Engineer: How does an antibody grip a surface crowded with carboxylates, with only small hydrophobic patches and an exposed strand between them? That is the problem at this site on a helix-turn-helix type 11 domain-containing protein from Halorubrum.

The target sequence: MTDDNRERSDDGTYSETVTPEDVLALFTDAEPRTATEVADELGIVRRTALSKLNELADEDRIHKKKVGGRAVVWWVSGNDE

The starting Fv: VH: EVQLVESGGGLVQPGGSLRLSCAASGFTGSRSFTHWVRQAPGKGLEWVASISDRSGITSYADSVKGRFTISADTSKNTAYLQMNSLRAEDTAVYYCARRTITRVSDDTIKIREYWGQGTLVTVSS VL: DIQMTQSPSSLSASVGDRVTITCRASQSLSNNRLAWYQQKPGKAPKLLIYSVSNLQSGVPSRFSGSRSGTDFTLTISSLQPEDFATYYCQQSYNLLLWTFGQGTKVELK

Here is the predicted structure of the unmutated complex.
Amino acid sequence: MTDDNRERSDDGTYSETVTPEDVLALFTDAEPRTATEVADELGIVRRTALSKLNELADEDRIHKKKVGGRAVVWWVSGNDE
Amino acid sequence: EVQLVESGGGLVQPGGSLRLSCAASGFTGSRSFTHWVRQAPGKGLEWVASISDRSGITSYADSVKGRFTISADTSKNTAYLQMNSLRAEDTAVYYCARRTITRVSDDTIKIREYWGQGTLVTVSS
Amino acid sequence: DIQMTQSPSSLSASVGDRVTITCRASQSLSNNRLAWYQQKPGKAPKLLIYSVSNLQSGVPSRFSGSRSGTDFTLTISSLQPEDFATYYCQQSYNLLLWTFGQGTKVELK
Repeated sequence: MTDDNRERSDDGTYSETVTPEDVLALFTDAEPRTATEVADELGIVRRTALSKLNELADEDRIHKKKVGGRAVVWWVSGNDE
Repeated sequence: EVQLVESGGGLVQPGGSLRLSCAASGFTGSRSFTHWVRQAPGKGLEWVASISDRSGITSYADSVKGRFTISADTSKNTAYLQMNSLRAEDTAVYYCARRTITRVSDDTIKIREYWGQGTLVTVSS
Repeated sequence: DIQMTQSPSSLSASVGDRVTITCRASQSLSNNRLAWYQQKPGKAPKLLIYSVSNLQSGVPSRFSGSRSGTDFTLTISSLQPEDFATYYCQQSYNLLLWTFGQGTKVELK
């Protein structure tokens, strides 16, 4: 079957801009996550995930810590365990 | 052809358990989220639970928290809804829906949404 | 928690009528992730409109959506025989959390 991408037409697809609320939704437990993990989960580029994570941290909605080298993690605490 | 097929519904007594399956076929390599939505006889749609199929991150409606568990097995391309401590008000057709996502640009994703045809759960003494 | 209150719960209409269905959010939504679904008896819901006003591919142009504050409206400009169905608004706060309105049944007068 040569039309293996027939379902790639605009039929049945739509676009959304990923929001900080989509990022925050990934933090349902206290597990720390990296910008790469968030980007991979949401299908966005790392720098966009990083921007939204920093926005959330700047608003005190999540925590941020440098854990070695260039590695940074984000997490939520306490009440989401 | 892409398909979602729900299974595992049936008749169960109050306090009992059932496990529903949402088997997906024809999907290729995309990130996805699976959602369970139920509809009681003659009533509207009610969202029940969601999971990120790849990472297992979940969300639940308040009406089912602590009783239902959503899970996914990516090797079988199947999501599950384990329903415990069933009550009469859980009687419904249970639909699964899946959203697959692909990147369009730095912050924009393209979503394709699929629905199964539902499986009936009846909770009755 | 955002609740979606949909009205009317049912309506009777004739082919050719203009039909308007309203959905109200319990609080202001920071995003535009309000969708409209059509459901026929025995079938799964079908997405009609996403992001308030964008028609899903393959949906006829007689369907339109709009927003005013916390009120969202689905309009069918000229009802067709295939449009007798139940309609739901749906809010997607994030990729993991959905809320449906109670539904509006559109019946033949």

Analyst: Every structure and binding outcome here is computed by a model, not measured. Binder residues carry HC or LC for heavy or light chain, and unprefixed residues belong to the target. Numbering runs sequentially along each chain.

At the start, CDR-H3 pairs its backbone with target Y14, E16 and V18. CDR-H2 meets D40 and E41, while the light chain faces E16, E21 and D22.

Engineer: The first trial combines HC E113D, LC R33I and LC Y93K. What do they replace?

Analyst: HC E113 hydrogen-bonds to Y14, and LC Y93 to E21. LC R33 forms salt bridges with E16 and D22 and bonds to the T17 backbone. Computed binding goes down, so the start remains the parent sequence. HC D113 keeps its bond, but LC K93 only grazes E21 and LC I33 merely rests against E16. Losing the arginine's polar network is the likeliest cost.

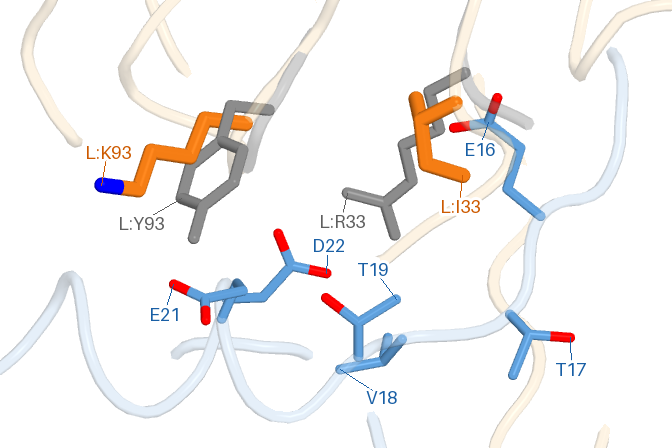
LC R33I and LC Y93K near target E16, E21 and D22, with old side chains gray, new ones orange and target residues blue. Only one of the repeated predictions is pictured each time, with dashes for its possible hydrogen bonds; the discussion ignores those that don't recur across predictions.

Engineer: What about HC E113F alone, replacing that hydrogen-bond partner of Y14?

Analyst: It ranks about level and is not kept. The ring brushes D11, G12 and Y14, while HC R99 and HC R112 lose hydrogen bonds to the target. New packing elsewhere may compensate.

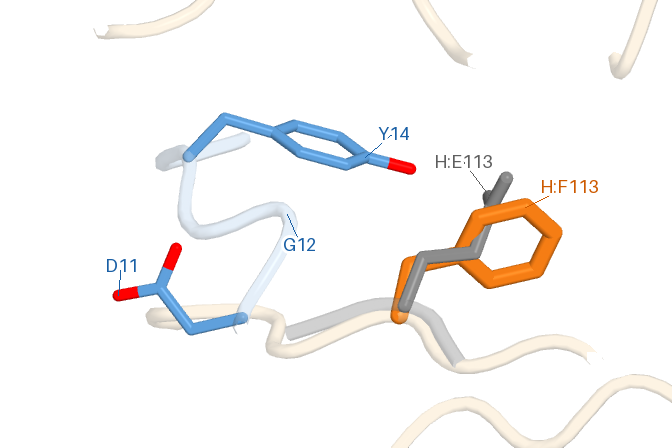
HC E113F near target D11, G12 and Y14, with the old binder laid onto the new pose.

Engineer: HC S52 hydrogen-bonds to E41, as LC Y93 does to E21. How do HC S52T and LC Y93E fare?

Analyst: Predicted affinity rises, and both enter the parent sequence. Threonine keeps the bond and adds packing against E41, and HC R54 settles against D40 and E41. LC E93 puts a negative charge near E21, so threonine seems the likelier contributor, though neither substitution is isolated.

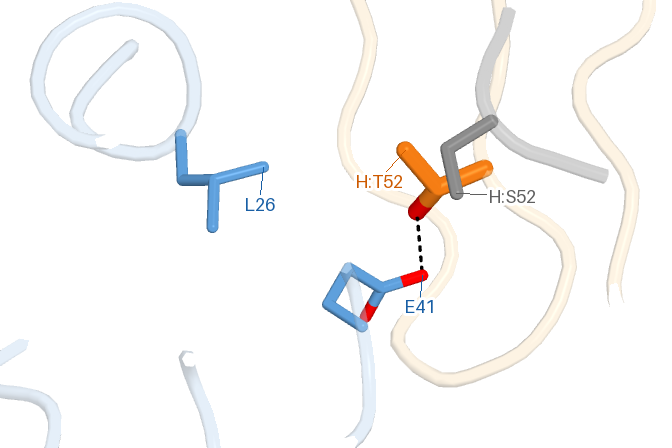
HC S52T beside target L26 and E41.

Engineer: What happens with HC D53K, HC I109K and LC R33N?

Analyst: HC D53 sits near the like-charged E41, HC I109 lies against E16 and V18, and LC R33 bridges E16 and D22. Predicted affinity falls sharply, and the set is dropped. HC K109 keeps the backbone pairing but loses packing with E16, while HC K53 and LC N33 hardly reach their acids. Added positive charge apparently cannot replace well-placed salt bridges.

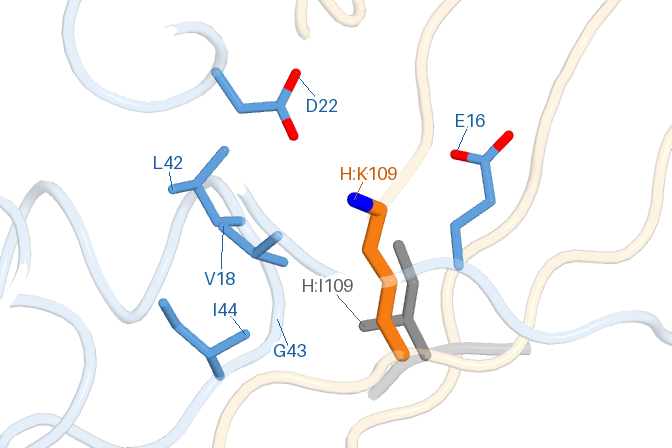
HC I109K among target E16, V18, D22 and L42.

Engineer: HC I111 contacts Y14 and E16, and LC N94 lies by E21 and A25. What do HC I111V and LC N94R do?

Analyst: They are predicted to diminish binding and are left behind. Valine loses the E16 contact. Arginine gains a salt bridge to E21 but approaches target R61, and neighboring LC L95 and LC L96 lose contacts. Either substitution could be responsible.

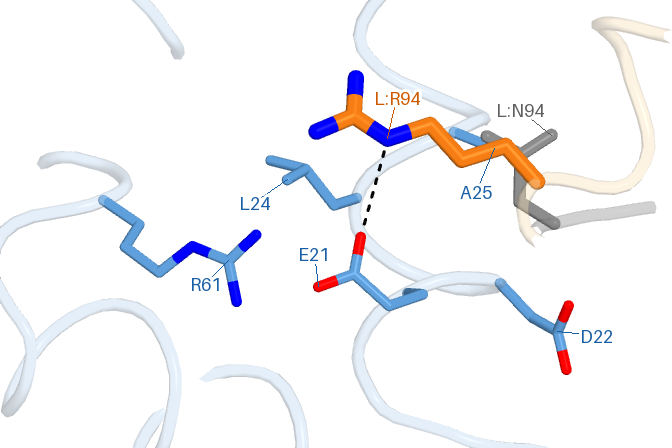
LC N94R near target E21, L24, A25 and R61.

Engineer: And HC R54I with HC I57R?

Analyst: HC R54 forms a salt bridge with D40, and HC I57 touches target L26, R33 and E41. Computed binding is essentially unchanged, so the parent sequence stands. HC I54 makes no lasting contact, while HC R57 pairs with D29 but sits near the target's positive R33. Gains and losses may cancel.

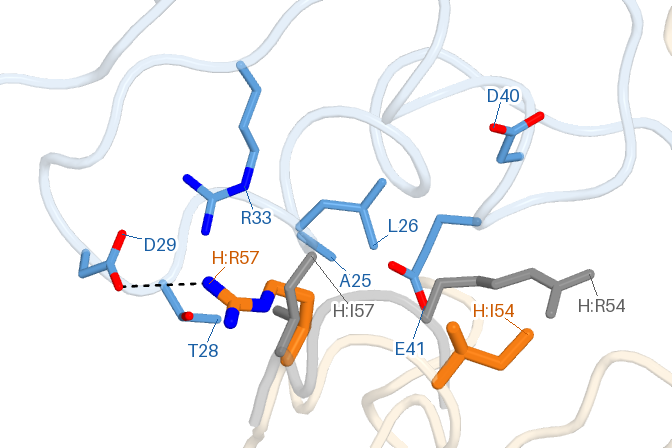
HC I57R and HC R54I with target L26, D29, R33, D40 and E41.

Engineer: LC R33M and LC L96F replace the arginine at E16 and D22 and a leucine against A25. What follows?

Analyst: The variant ranks far lower and is discarded. Its placement on the target is too uncertain to read contacts from. Every variant lacking LC R33 so far ranks lower, which suggests the arginine matters, although other substitutions always accompany its loss.

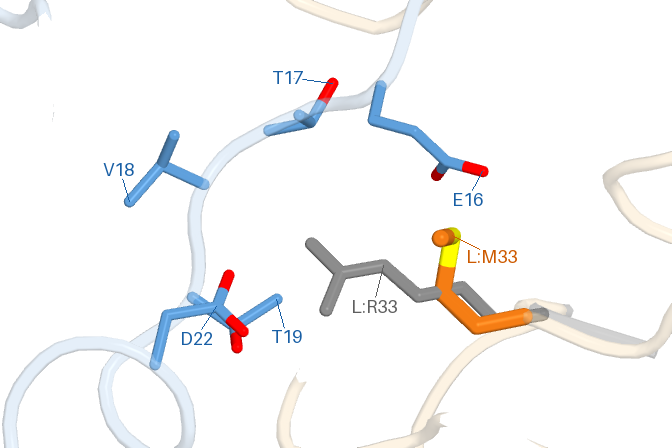
LC R33M near target E16, T17 and D22, with the variant laid onto the earlier design's pose.

Engineer: HC T52 both bonds to E41 and presses against it. What does HC T52L do?

Analyst: Predicted affinity holds about steady, and threonine stays. Leucine retains the packing without the hydrogen bond, so a hydroxyl seems dispensable here.

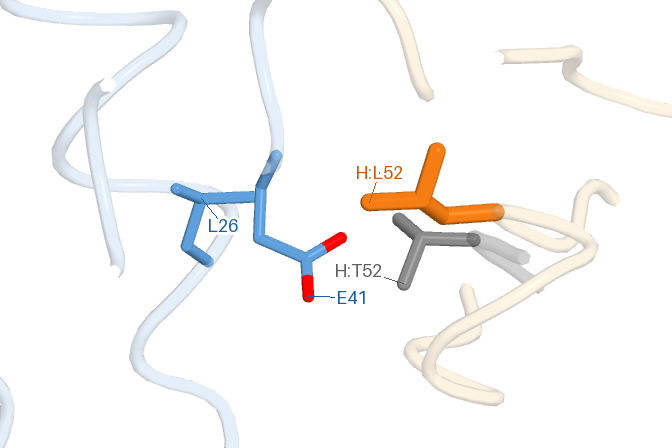
HC T52L beside target L26 and E41.

Engineer: How about HC T102E, at a CDR-H3 position with no stable target contact?

Analyst: It is predicted to bind better and joins the parent sequence. The glutamate makes no stable contact either, so the contacts do not explain the gain.

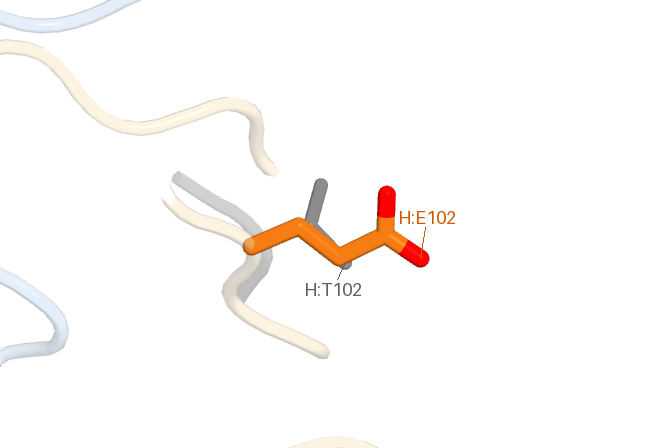
HC T102E, with no target residue close enough to be drawn.

Engineer: The next trial has HC F33Y, HC I101L and HC E113F. Where do they sit?

Analyst: All replace residues in glancing contact: HC F33 with E41 and L42, HC I101 with L42, and HC E113 now with G12 and Y14. Computed binding goes down, and none is kept. Tyrosine bonds to the E41 backbone, leucine remains peripheral, and phenylalanine meets Y14. Lost packing, of HC I57 on E41 and HC I109 on E16, may outweigh the additions.

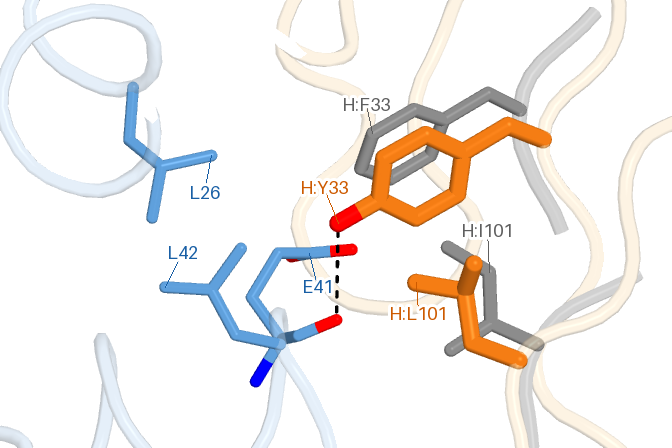
HC F33Y and HC I101L near target L26, E41 and L42.

Engineer: And HC F33Y by itself, at that loose contact with E41 and L42?

Analyst: The ranking hardly moves, so phenylalanine remains. The bond to the E41 backbone appears again, perhaps offset by HC I57 leaving E41. Tyrosine alone does not account for the previous drop.

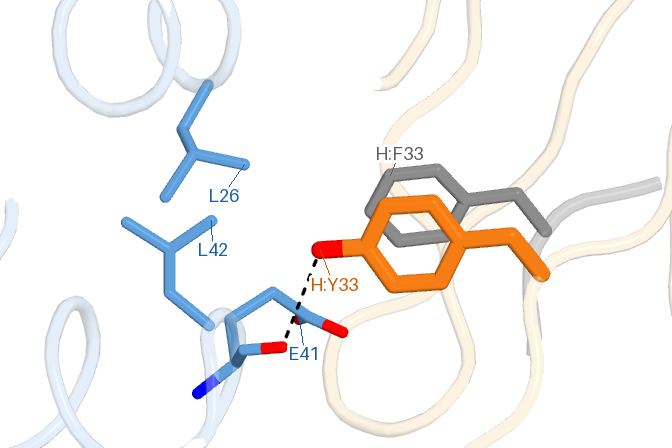
HC F33Y near target L26, E41 and L42.

Engineer: Suppose HC F33Y and HC E113F come with HC R103P, replacing an arginine that lies along G43, I44 and V45?

Analyst: That combination is predicted to bind worse and is set aside. Tyrosine makes its bond and phenylalanine skims G12 and Y14, but proline reaches only G43. Lost packing or a constrained loop could explain the decline.

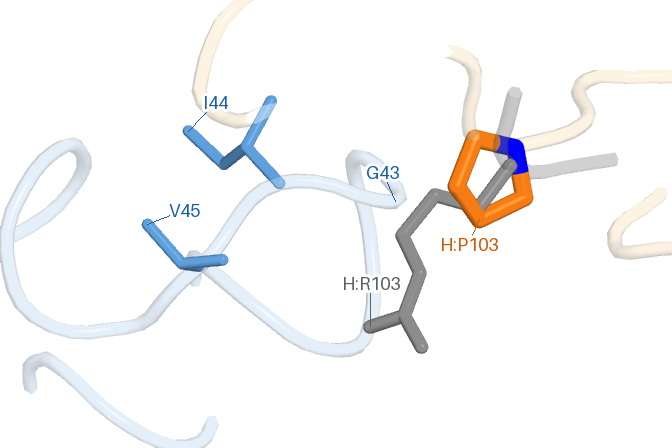
HC R103P beside target G43, I44 and V45.

Engineer: What of just HC I101L and HC E113F, at the light contacts with L42 and with G12 and Y14?

Analyst: Predicted affinity falls, leaving the parent sequence unchanged. Leucine packs against L42, but phenylalanine has no steady partner, and HC I109 and HC I111 lose packing with E16. Leucine's different branching may shift the loop. However, HC E113F, though neutral earlier, appears in all three losses on this parent sequence and may share the blame.

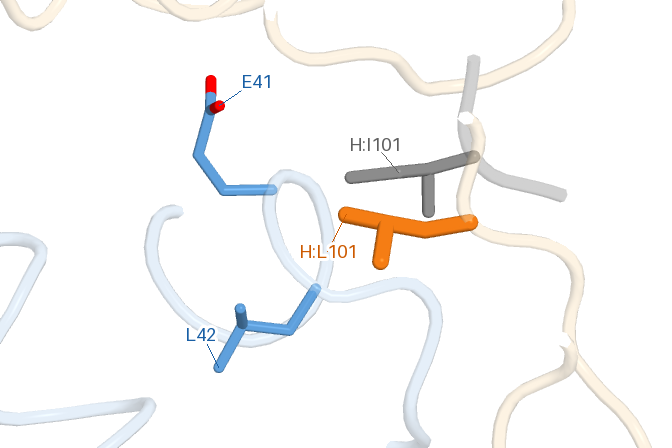
HC I101L beside target E41 and L42.

Engineer: How do HC S55L, HC K110R and LC Y50N compare?

Analyst: HC S55 hydrogen-bonds to E41, HC K110 touches T13, and framework LC Y50 touches Y14. Together they are predicted to boost binding, and all are carried forward. Leucine keeps a backbone bond to E41 and spreads across target R33, E37 and E41. The other two keep their partners, and HC E113 gains backbone pairing with G12. Charged side chains have hydrocarbon stems that leucine can cover, a plausible but unisolated source of the gain.

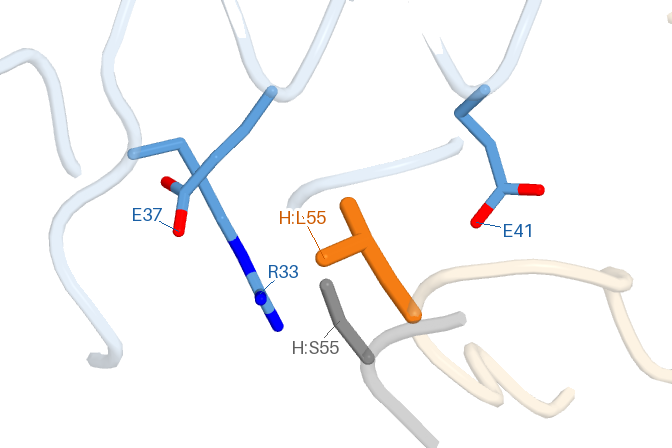
HC S55L with target R33, E37 and E41.

Engineer: What about HC L55E, HC R103M and HC I109N?

Analyst: HC L55 covers that patch, HC R103 now bonds to the G43 and I44 backbone, and HC I109 contacts E16, V18 and G43. The variant ranks lower and is not adopted. Glutamate approaches the like-charged E37, methionine loses the arginine's hydrogen bonds, and asparagine trades packing for a bond to the L42 backbone. Each could contribute.

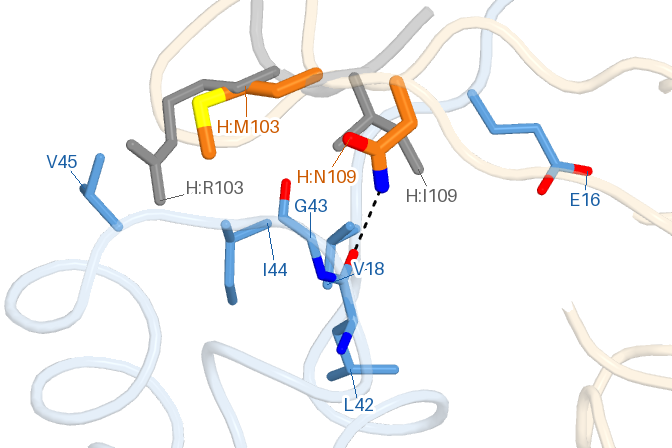
HC I109N and HC R103M with target E16, V18, L42, G43, I44 and V45.

Engineer: And HC G56V, LC S51I and LC N94T?

Analyst: HC G56 scarcely meets E41, LC S51 grazes E16, and LC N94 rests on E21 and A25. Computed binding goes down, so the parent sequence stays. Valine and threonine leave their contacts much the same, while isoleucine adds packing with Y14 and E16. Its bulk may disturb the neighbors, since LC L47 loses Y14, and HC E113 and LC Q56 lose contacts with G12.

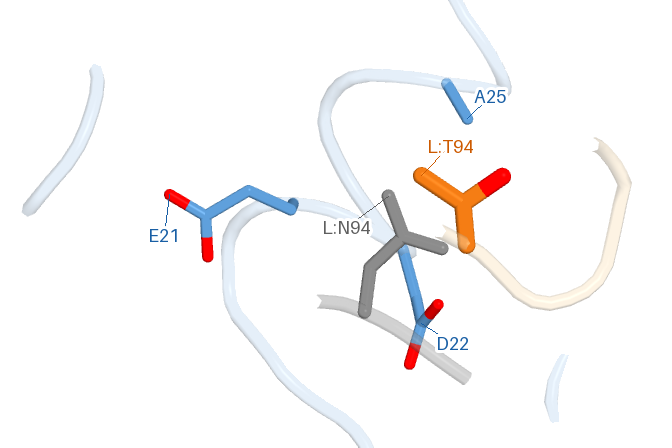
LC N94T near target E21, D22 and A25.

Engineer: Which design ranks highest overall?

Analyst: The one carrying HC S52T, HC S55L, HC T102E, HC K110R, LC Y50N and LC Y93E. It is predicted to bind far better than the start, with a confidently modelled interface.

Its sequence: VH: EVQLVESGGGLVQPGGSLRLSCAASGFTGSRSFTHWVRQAPGKGLEWVASITDRLGITSYADSVKGRFTISADTSKNTAYLQMNSLRAEDTAVYYCARRTIERVSDDTIRIREYWGQGTLVTVSS VL: DIQMTQSPSSLSASVGDRVTITCRASQSLSNNRLAWYQQKPGKAPKLLINSVSNLQSGVPSRFSGSRSGTDFTLTISSLQPEDFATYYCQQSENLLLWTFGQGTKVELK

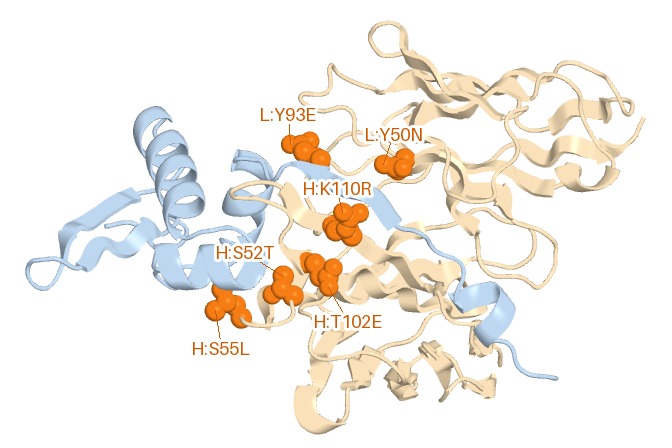
The whole final complex, with the target pale blue, the binder pale orange and side chains that differ from the start as orange spheres.

Engineer: So what does this target want from a binder?

Analyst: The predictions favor a CDR-H3 that pairs its backbone along target G12 to V18, with isoleucines at HC 109 and HC 111 covering the strand. They favor arginine where it has specific partners: LC R33 at E16 and D22, and HC R103 at the G43 and I44 backbone. Around E41 they favor packing, from threonine or leucine at HC 52 and leucine at HC 55. Glutamate at HC 102 is also preferred, for no visible reason.

They argue against removing those arginines, shortening the isoleucines or making them polar, placing an acid beside E37, or adding bulk at LC 51. Adding positive charge simply because the target is acidic brings no reliable predicted gain. Most of these preferences come from combined substitutions, so the role of each position remains an inference.